# Reading a nanobody interface, residue by residue

The target is a bacterial polymerase beta nucleotidyltransferase domain-containing protein.

Target sequence: MTPQHYPEDQLKADILSIAKKHFDLLTTKIFIFGSRATDKGDDRSDIDLGIESNPPISLDSLQKFKEELDNLNTLYTIDVVNFNQVSSEFNKVASQKKIYLN

Starting nanobody, numbered sequentially along the chain: QVQLVESGGGLVQPGGSLRLSCAASGFTDRILIMAWFRQAPGKEREGVSWLFTKSGGTTYVDSVKDRFTISRHNANNTVYLQMNMLKPEDTAIYYCAALAYSPDGDTGGPIEYWGQGTQVTVSS

Structure prediction before any mutation:
């Protein structure tokens, strides 16, 4: 058993708690995508976190969100992708395996 | 910069096979997804199959499942699409595409790269 593993439910809760400080969660959706969304749970994989919002979030809010995520006591690298800049074609690809936190 | 070059398209009879290749070059370390899209005449471009580069996980649109296989040759960042049991409805321009992190810490959003496309024609 590796003590490096942050419990997944706690990580999701902490991410959502941080997001609430910076975004309006009624208009902003936060989700996990990529390898962790596919049920191939390799504990050493980066966590790919996506954000979609209408109206779009500000770059300042995104930067502050990323900074607080970096302060979490976890061995994972949390990579944040703003999906408002992703084409509808690629969004459809990514959306087939999204796990929404809100 | 990432550059994508497709090859392997052509004319084939129904039931036949083709193998498409996509060679990626440049700053490929930041690529999250390598994907094949296709655009049939008069239709919007749609995703066909994609691969997540960190895990190697693969996904297929339902219409090609069990007929198409996406794979990757790690040594040269080449992604393949093996297309078997081809049908006239598979006729399209096939595009290789990649979704990559922004080089400046991901605050500017991801960057999409697209190849030029290769024609696949399935005709009796």
């Amino acid at each position: 058993m590796t003590p490096q593993h942050y419990p997944e439910d706690q990580l999701k809760a902490d991410i959502l708690s941080i997001a609430k400080k910076h975004f309006d969660l009624l208009t902003t959706k936060i989700f996990i995508f990529g390898s962790r969304a596919t049920d191939k749970g390799d504990d050493r994989s980066d966590i790919d976190l996506g954000i979609e919002s209408n109206p779009p979030i500000s770059l300042d809010s995104l930067q502050k969100f990323k900074e607080e995520l970096d302060n979490l006591n976890t061995l994972y690298t949390i990579d944040v992708v703003n999906f408002n800049q992703v084409s509808s074609e690629f969004n459809k690809v990514a959306s087939q395996k999204k796990i929404y936190l809100n | 910069q990432v550059q994508l070059v497709e090859s392997g398209g052509g004319l084939v009879q129904p039931g036949g096979s083709l193998r498409l290749s996509c060679a990626a070059s440049g700053f490929t370390d930041r690529i999250l997804i390598m994907a094949w899209f296709r655009q049939a005449p008069g239709k919007e471009r749609e995703g066909v199959s994609w691969l997540f580069t960190k895990s190697g996980g693969t996904t297929y649109v339902d219409s090609v499942k069990d007929r198409f296989t996406i794979s990757r040759h790690n040594a040269n960042n080449t992604v393949y699409l093996q297309m078997n049991m081809l049908k006239p409805e598979d006729t399209a321009i096939y595009y290789c595409a990649a979704l990559a992190y922004s080089p400046d810490g991901d605050t500017g959003g991801p960057i999409e790269y697209w190849g030029q496309g290769t024609q696949v024609t399935v005709s009796s």

Every structure and every verdict on binding here is predicted, not measured.

## The surfaces around target Phe90 and Gly34

What happens if we change binder Leu99 to Ile and Pro110 to Arg in CDR3, where the leucine rests on target Phe90 and the proline on target Val81 and Gln85? The predicted loss is large, and the model cannot place the variant reliably. Branching near the backbone or a long charged side chain may spoil the fit, but we cannot separate the two.

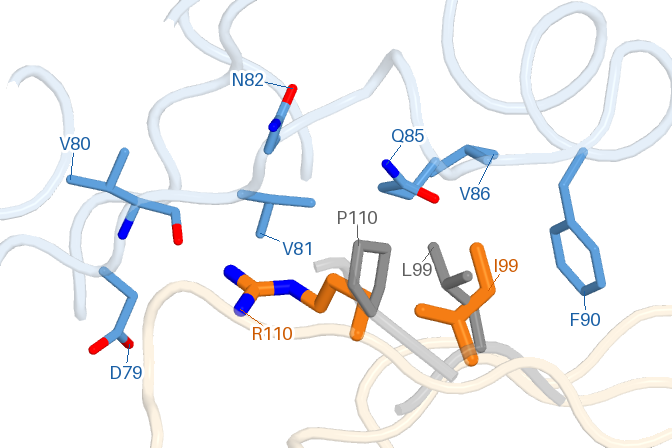
Leu99 to Ile and Pro110 to Arg, overlaid on the earlier pose near target Val81, Gln85 and Phe90, with old side chains gray, new ones orange and target residues blue. These views use one predicted model apiece and draw its polar contacts as dashes; the description keeps to bonds found in a majority of the models.

What about Phe52 to Val in CDR2, where the ring meets target Phe33 and Gly34, with Gly105 to Asp at a CDR3 position lacking a steady partner? The pair is predicted to be harmless, and a tie leaves the starting design as the incumbent, our best so far. Val52 keeps only the Gly34 contact and Asp105 stays free. Binder Leu32 now reaches target Val81, perhaps compensating.

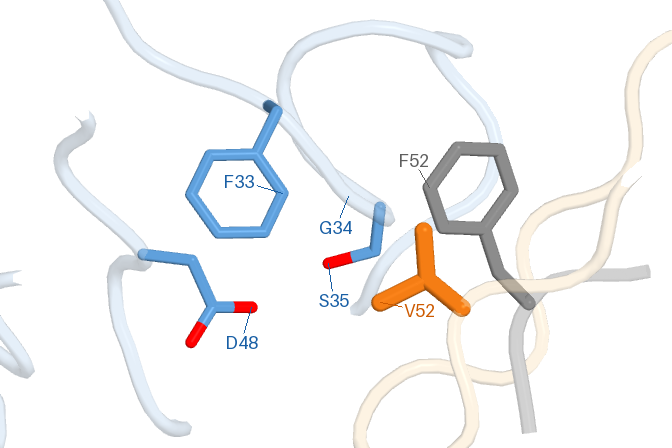
Phe52 to Val beside target Phe33 and Gly34.

Binder Ala97 and Leu99 both lie against target Phe90, so how do Ala97 to Leu and Leu99 to Ile fare? This variant is less likely to bind, by the model, and finds no dependable position. Possibly the space around Phe90 cannot accept extra bulk or a different shape.

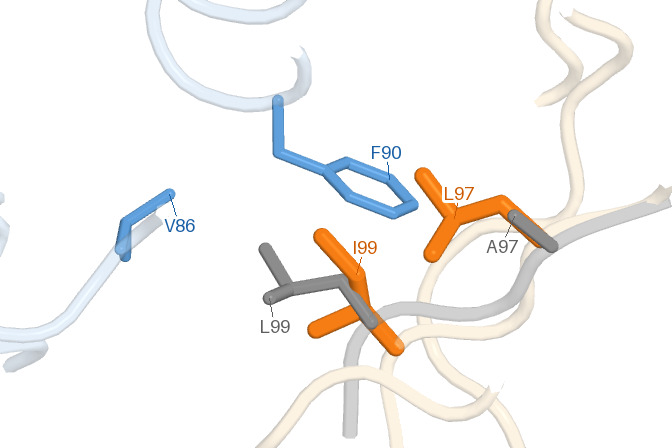
Ala97 to Leu and Leu99 to Ile, overlaid on the earlier pose near target Val86 and Phe90.

Binder Ser55 grazes target Ser35 from CDR2; what follows from Ser55 to Arg, together with Leu99 to Pro at the Phe90 contact? We get a predicted loss, with the binding geometry uncertain. Proline restricts the backbone and removes its amide hydrogen. Each loss so far replaces Leu99, which suggests its shape matters, although it never changes alone.

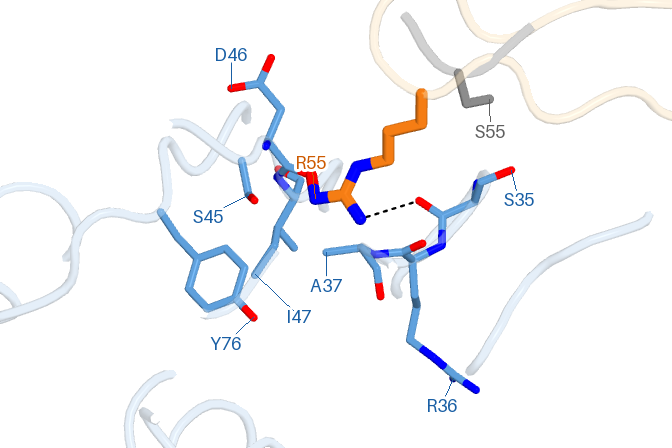
Ser55 to Arg near target Ser35, Arg36 and Asp46.

In CDR2, Trp50 covers target Val93 and Gln96, while CDR3's Asp106 forms a salt bridge with target Lys66. How does the model treat Trp50 to Phe with Asp106 to Glu? Expected affinity hardly moves, and the incumbent stays. Phe50 sits against target Val93 and Ala94, and Glu106 only brushes target Gln63 and Lys66. A smaller aromatic ring apparently serves, and that bridge seems dispensable.

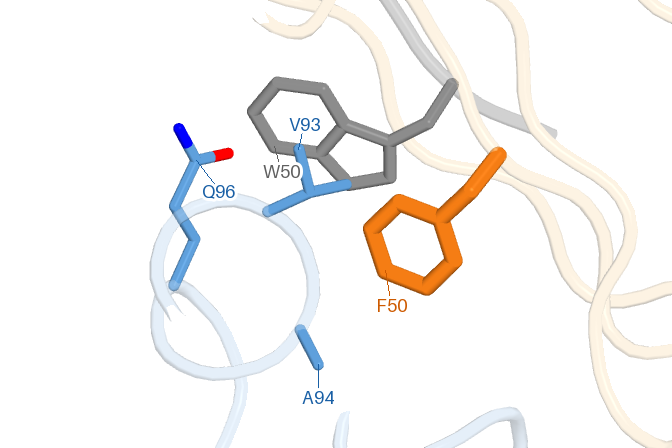
Trp50 to Phe beside target Val93, Ala94 and Gln96.

## CDR2 and the target's aspartates

Binder Lys54 bridges to target Asp46, Asp48 and Asp79, and its neighbour Ser55 skims target Ser35. What would you expect from Lys54 to Arg with Ser55 to His? The pair is predicted to be helpful, and both replacements enter the incumbent. Arg54 keeps those bridges, His55 settles against Ser35, and binder Arg30 gains a bridge to Asp79. Arginine's broad charged group may suit clustered carboxylates, and histidine offers more surface than serine, but neither earns the credit alone.

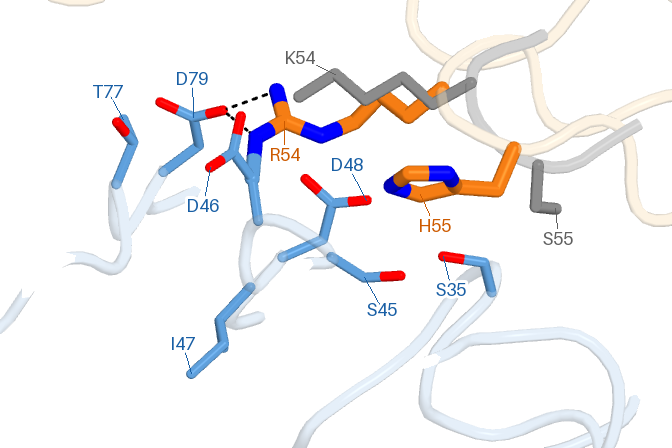
Lys54 to Arg and Ser55 to His with target Ser35, Asp46, Asp48 and Asp79.

With Arg54 among those aspartates, CDR1's Ile33 touches target Phe90 and Ala94, and binder Pro110 touches target Val81, Gln85 and Val86. What do Ile33 to Val, Arg54 to Glu and Pro110 to Val do together? They are expected to reduce affinity. Glu54 loses the bridges and puts negative charge beside Asp46. Val33 gives up Ala94, and Val110 gives up Val86, which binder Leu99 picks up. Repulsion is a plausible cause, though thinner packing may contribute.

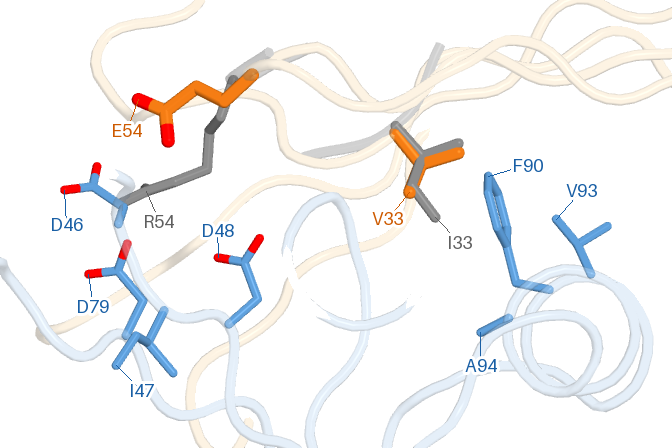
Arg54 to Glu and Ile33 to Val with target Asp46, Asp48, Phe90 and Ala94.

Binder Thr53 has no lasting contact, and Asp106 now just reaches target Leu59; where do Thr53 to Ala and Asp106 to Glu leave us? Predicted binding is about level, so neither is kept. Ala53 remains free and Glu106 marginal, as fits peripheral positions. Binder His55 loses its packing against target Ser35 at no evident cost.

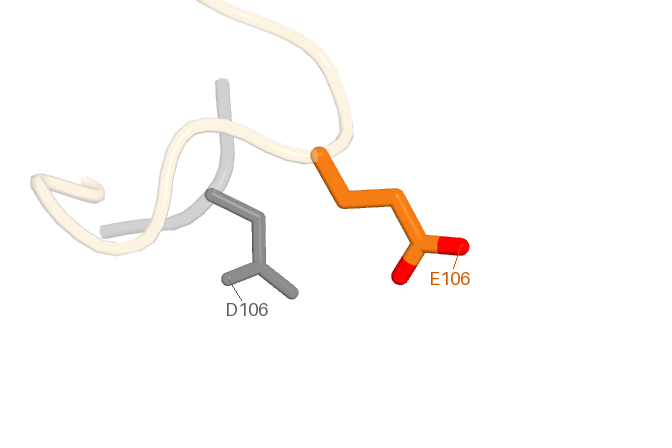
Asp106 to Glu, with no target residue close enough to draw.

Suppose we change Arg54 to Gln at the aspartates, Ala97 to Glu against target Phe90, and Asp106 to Gly at the fringe of target Leu59: what then? The variant is far less likely to bind, by the model, and no trustworthy arrangement emerges. A carboxylate against a hydrophobic ring is a reasonable suspect, and losing arginine's bridges may add to the cost.

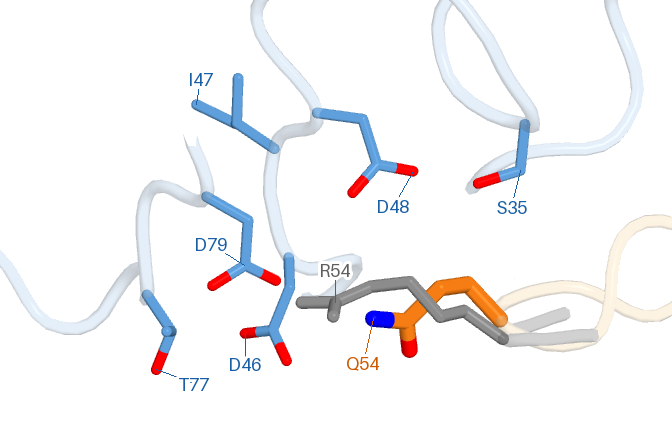
Arg54 to Gln, overlaid on the earlier pose near target Asp46, Asp48 and Asp79.

## CDR3 and its neighbouring loops

In CDR3, Tyr101 leans on target Asp79, while Thr107 and Gly108 lightly touch target Leu59 and Gln85, the glycine also skimming Leu62 and Lys66. How do Tyr101 to Leu, Thr107 to Asp and Gly108 to Asn perform? They bring a predicted gain and join the incumbent. Leu101 still meets Asp79, Asp107 bridges to Lys66, and Asn108 makes only faint contacts; binder Arg30 loses its bridge to Asp79. The new charge pair may help, but the trial does not isolate it.

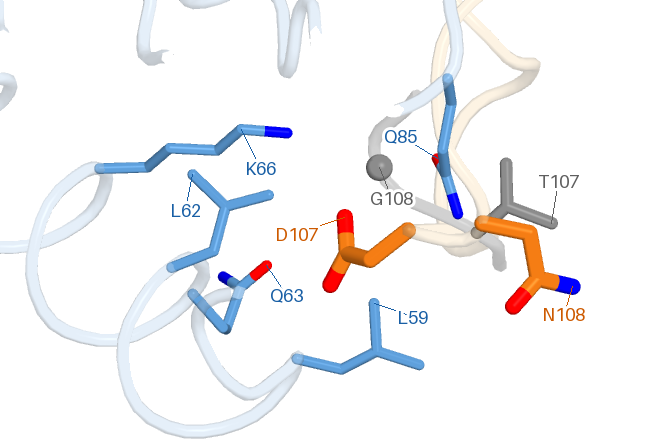
Thr107 to Asp and Gly108 to Asn near target Leu59, Lys66 and Gln85.

Binder His55 now lies on target Ser35 and hydrogen-bonds to target Asp48 and the Asp46 backbone. What comes of His55 to Gly, with Asp29 to Phe at a free CDR1 position and Gly109 to Val at a glancing contact with target Gln85? The set is predicted to be harmless and is not adopted. Phe29 and Val109 add no contacts, Gly55 loses the hydrogen bonds, and bridges from binder Glu44 and Asp107 to target Lys92 and Lys66, respectively, disappear. Compensation may come from binder Arg30 regaining target Asp79 and Arg54 engaging Ser35 and Asp48.

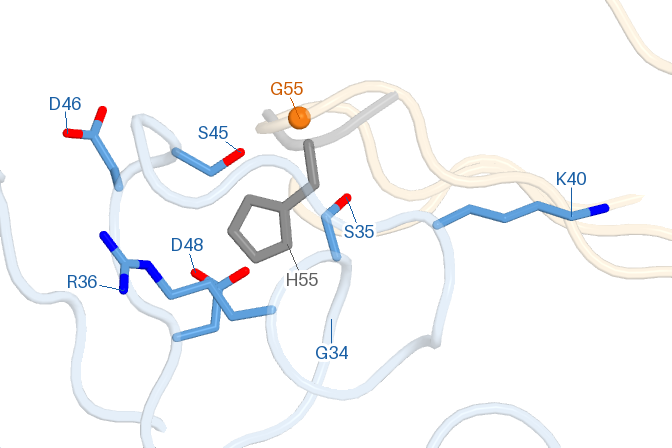
His55 to Gly near target Ser35, Ser45, Asp46 and Asp48.

CDR3's Glu112 hydrogen-bonds to the side chain and backbone of target Ser87 and rests against Phe90. What if we combine Glu112 to Ile with Leu101 to Tyr, beside target Asp79, and Gly56 to Trp, which replaces a residue without steady contacts? A large predicted loss follows, with no reliable placement. Tyr101 is accommodated in earlier designs, so suspicion falls on isoleucine's inability to make those bonds or on bulk at position 56.

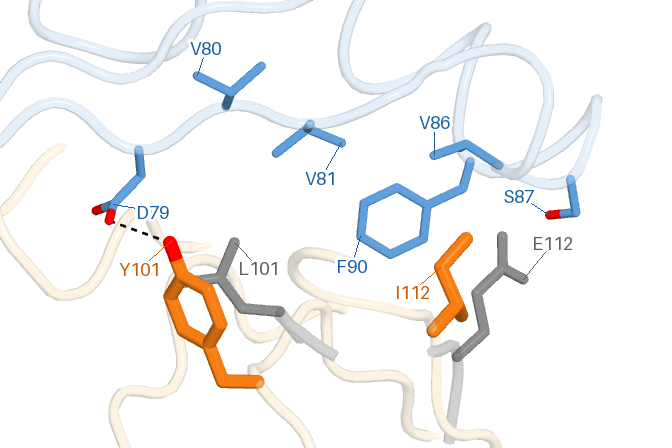
Glu112 to Ile and Leu101 to Tyr with target Asp79, Ser87 and Phe90.

Binder Leu32 in CDR1 only grazes target Asp48, Asp79 and Val81, and Gly56 has no partner; how about Leu32 to Phe with Gly56 to Met? This pair is predicted to be harmful. Phe32 presses on Val81 and Met56 stays unengaged, so the contacts do not explain the loss. Perhaps CDR2 needs glycine's backbone freedom.

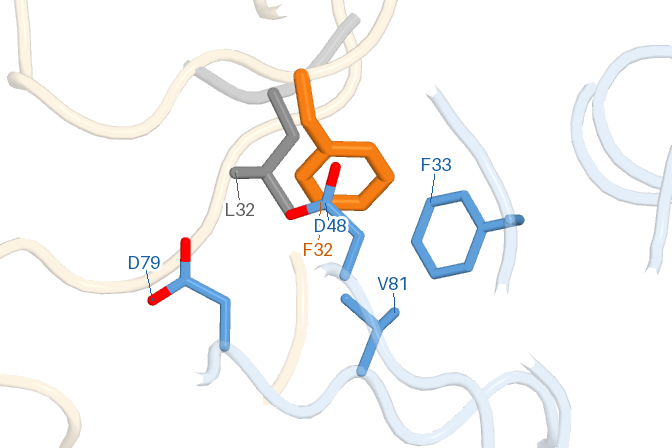
Leu32 to Phe near target Asp48, Asp79 and Val81.

What do Phe52 to Trp and Leu101 to Phe make of the contacts with target Gly34 and Asp79, respectively? They are expected to reduce affinity. Yet Trp52 adds target Phe33 and Ala94, and Phe101 adds target Val81. The bridge from binder Glu44 to target Lys92 goes, but that also happens without penalty. The larger rings may strain the fit, though the contacts do not show it.

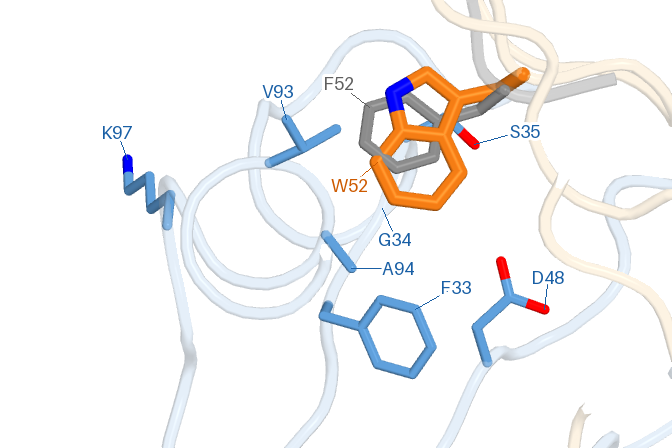
Phe52 to Trp among target Phe33, Gly34 and Ala94.

## The polar contacts of CDR2 and CDR3

In the incumbent, Arg54 bridges to target Asp46 and Asp79, Asp107 bridges to target Lys66, and Asn108 brushes target Leu59 and Gln85. What is your guess for Arg54 to Tyr, Asp107 to Gln and Asn108 to Asp? The variant is about as likely to bind, by the model, and the incumbent stands. Tyr54 lies against Asp46, Gln107 and Asp108 make slight contacts, and binder Glu44 loses its bridge. Binder Arg30 pairs with Asp79 and Leu101 reaches target Val81, possibly offsetting the missing bridges.

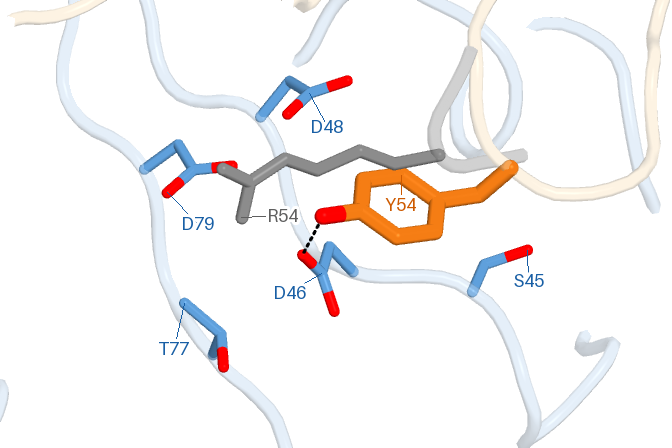
Arg54 to Tyr beside target Asp46, Asp48 and Asp79.

Binder His55 hydrogen-bonds to target Asp46 and Asp48, and Glu112 to target Ser87; what results from His55 to Trp with Glu112 to Arg? They are predicted to be very harmful, leaving the model unsure where the nanobody sits. Arginine cannot accept hydrogen bonds as glutamate does. Both trials replacing Glu112 lose heavily, which implicates it, although each also adds a tryptophan to CDR2.

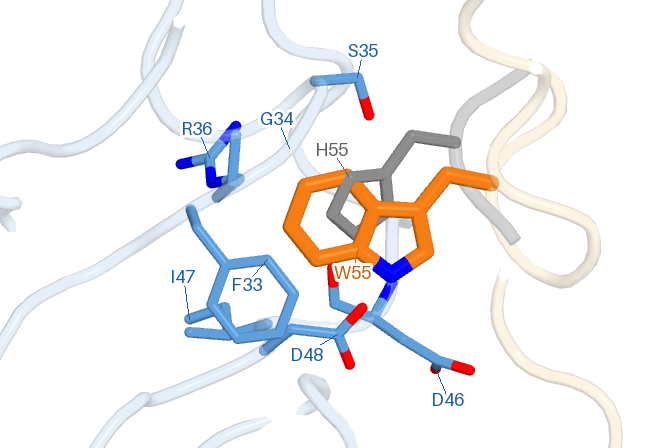
His55 to Trp near target Ser35, Asp46 and Asp48.

How does His55 to Gly fare at that same hydrogen-bonding site when its companions, Asp106 to Glu and Ile111 to Ser, replace residues with no steady contact? Expected affinity is essentially unchanged, and nothing is carried forward. Gly55 scarcely reaches target Ser35, the companions stay free, and binder Glu44 loses its bridge. Binder Arg30 and Arg54 again gain bridges to target Asp79 and Asp48, respectively, suggesting they can cover for the histidine.

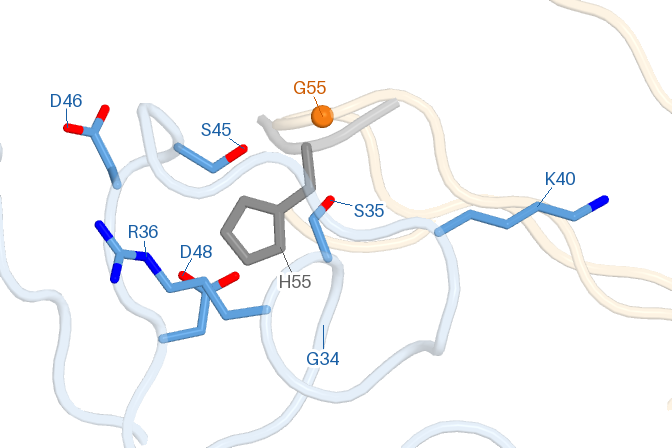
His55 to Gly with target Ser35, Asp46 and Asp48.

In CDR3, Gly105 lacks a stable partner and Gly109 just meets target Gln85; what do Gly105 to Ser and Gly109 to Asn bring? They are expected to enhance affinity, and the variant becomes the incumbent. Asn109 hydrogen-bonds to target Asn82, while Ser105 skims target Lys66. Binder Arg30 bridges to target Asp48 and Asp79, and Leu32 settles on target Val81. Binder Glu44 and Asp107 lose their bridges, and Pro110 leaves Gln85. The new bond and a less flexible loop may both contribute.

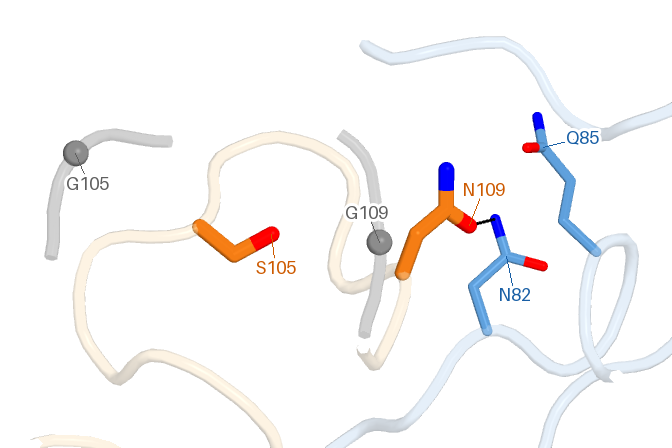
Gly105 to Ser and Gly109 to Asn with target Asn82 and Gln85.

## The interface as a whole

This incumbent is the best design overall, far more likely to bind than the start, by the model. It carries Lys54 to Arg, Ser55 to His, Tyr101 to Leu, Gly105 to Ser, Thr107 to Asp, Gly108 to Asn and Gly109 to Asn.

Final sequence: QVQLVESGGGLVQPGGSLRLSCAASGFTDRILIMAWFRQAPGKEREGVSWLFTRHGGTTYVDSVKDRFTISRHNANNTVYLQMNMLKPEDTAIYYCAALALSPDSDDNNPIEYWGQGTQVTVSS

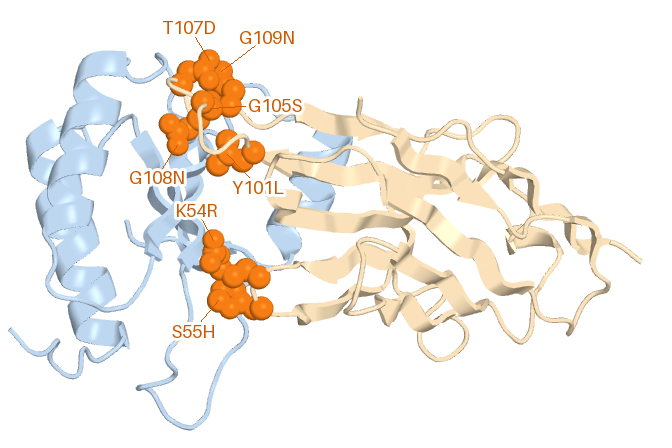
The final complex, with the target pale blue, the binder pale orange and side chains that differ from the start as orange spheres.

So what does this target want? The predictions favor a closely fitted hydrophobic surface around target Phe90 and Val93, supplied by binder Ile33, Phe37, Ala97, Leu99, Trp114 and an aromatic residue at position 50. At its edge, binder Glu112 accepts hydrogen bonds from target Ser87, and binder Arg45 pairs with target Glu89.

Facing the target's aspartates, they favor Arg30 and Arg54 with His55 alongside, although Tyr54 and Gly55 are tolerated in the combinations tried. In CDR3 they favor neutral hydrogen-bonding side chains: Asn109 engages target Asn82, and Asn108 ends up bonded to target Lys66 and the backbones of Val80 and Asn82. Nearby, binder Pro110 covers target Val81 and Val86. Salt bridges to target Lys66 and Lys92 appear optional.

The predictions argue against reshaping binder Leu99, enlarging or charging Ala97, replacing Glu112 or putting an acid at position 54. Extra bulk at binder positions 32, 52, 55 and 56 also accompanies losses. Each warning rests on replacements made in company, so it identifies a suspect without proving a cause.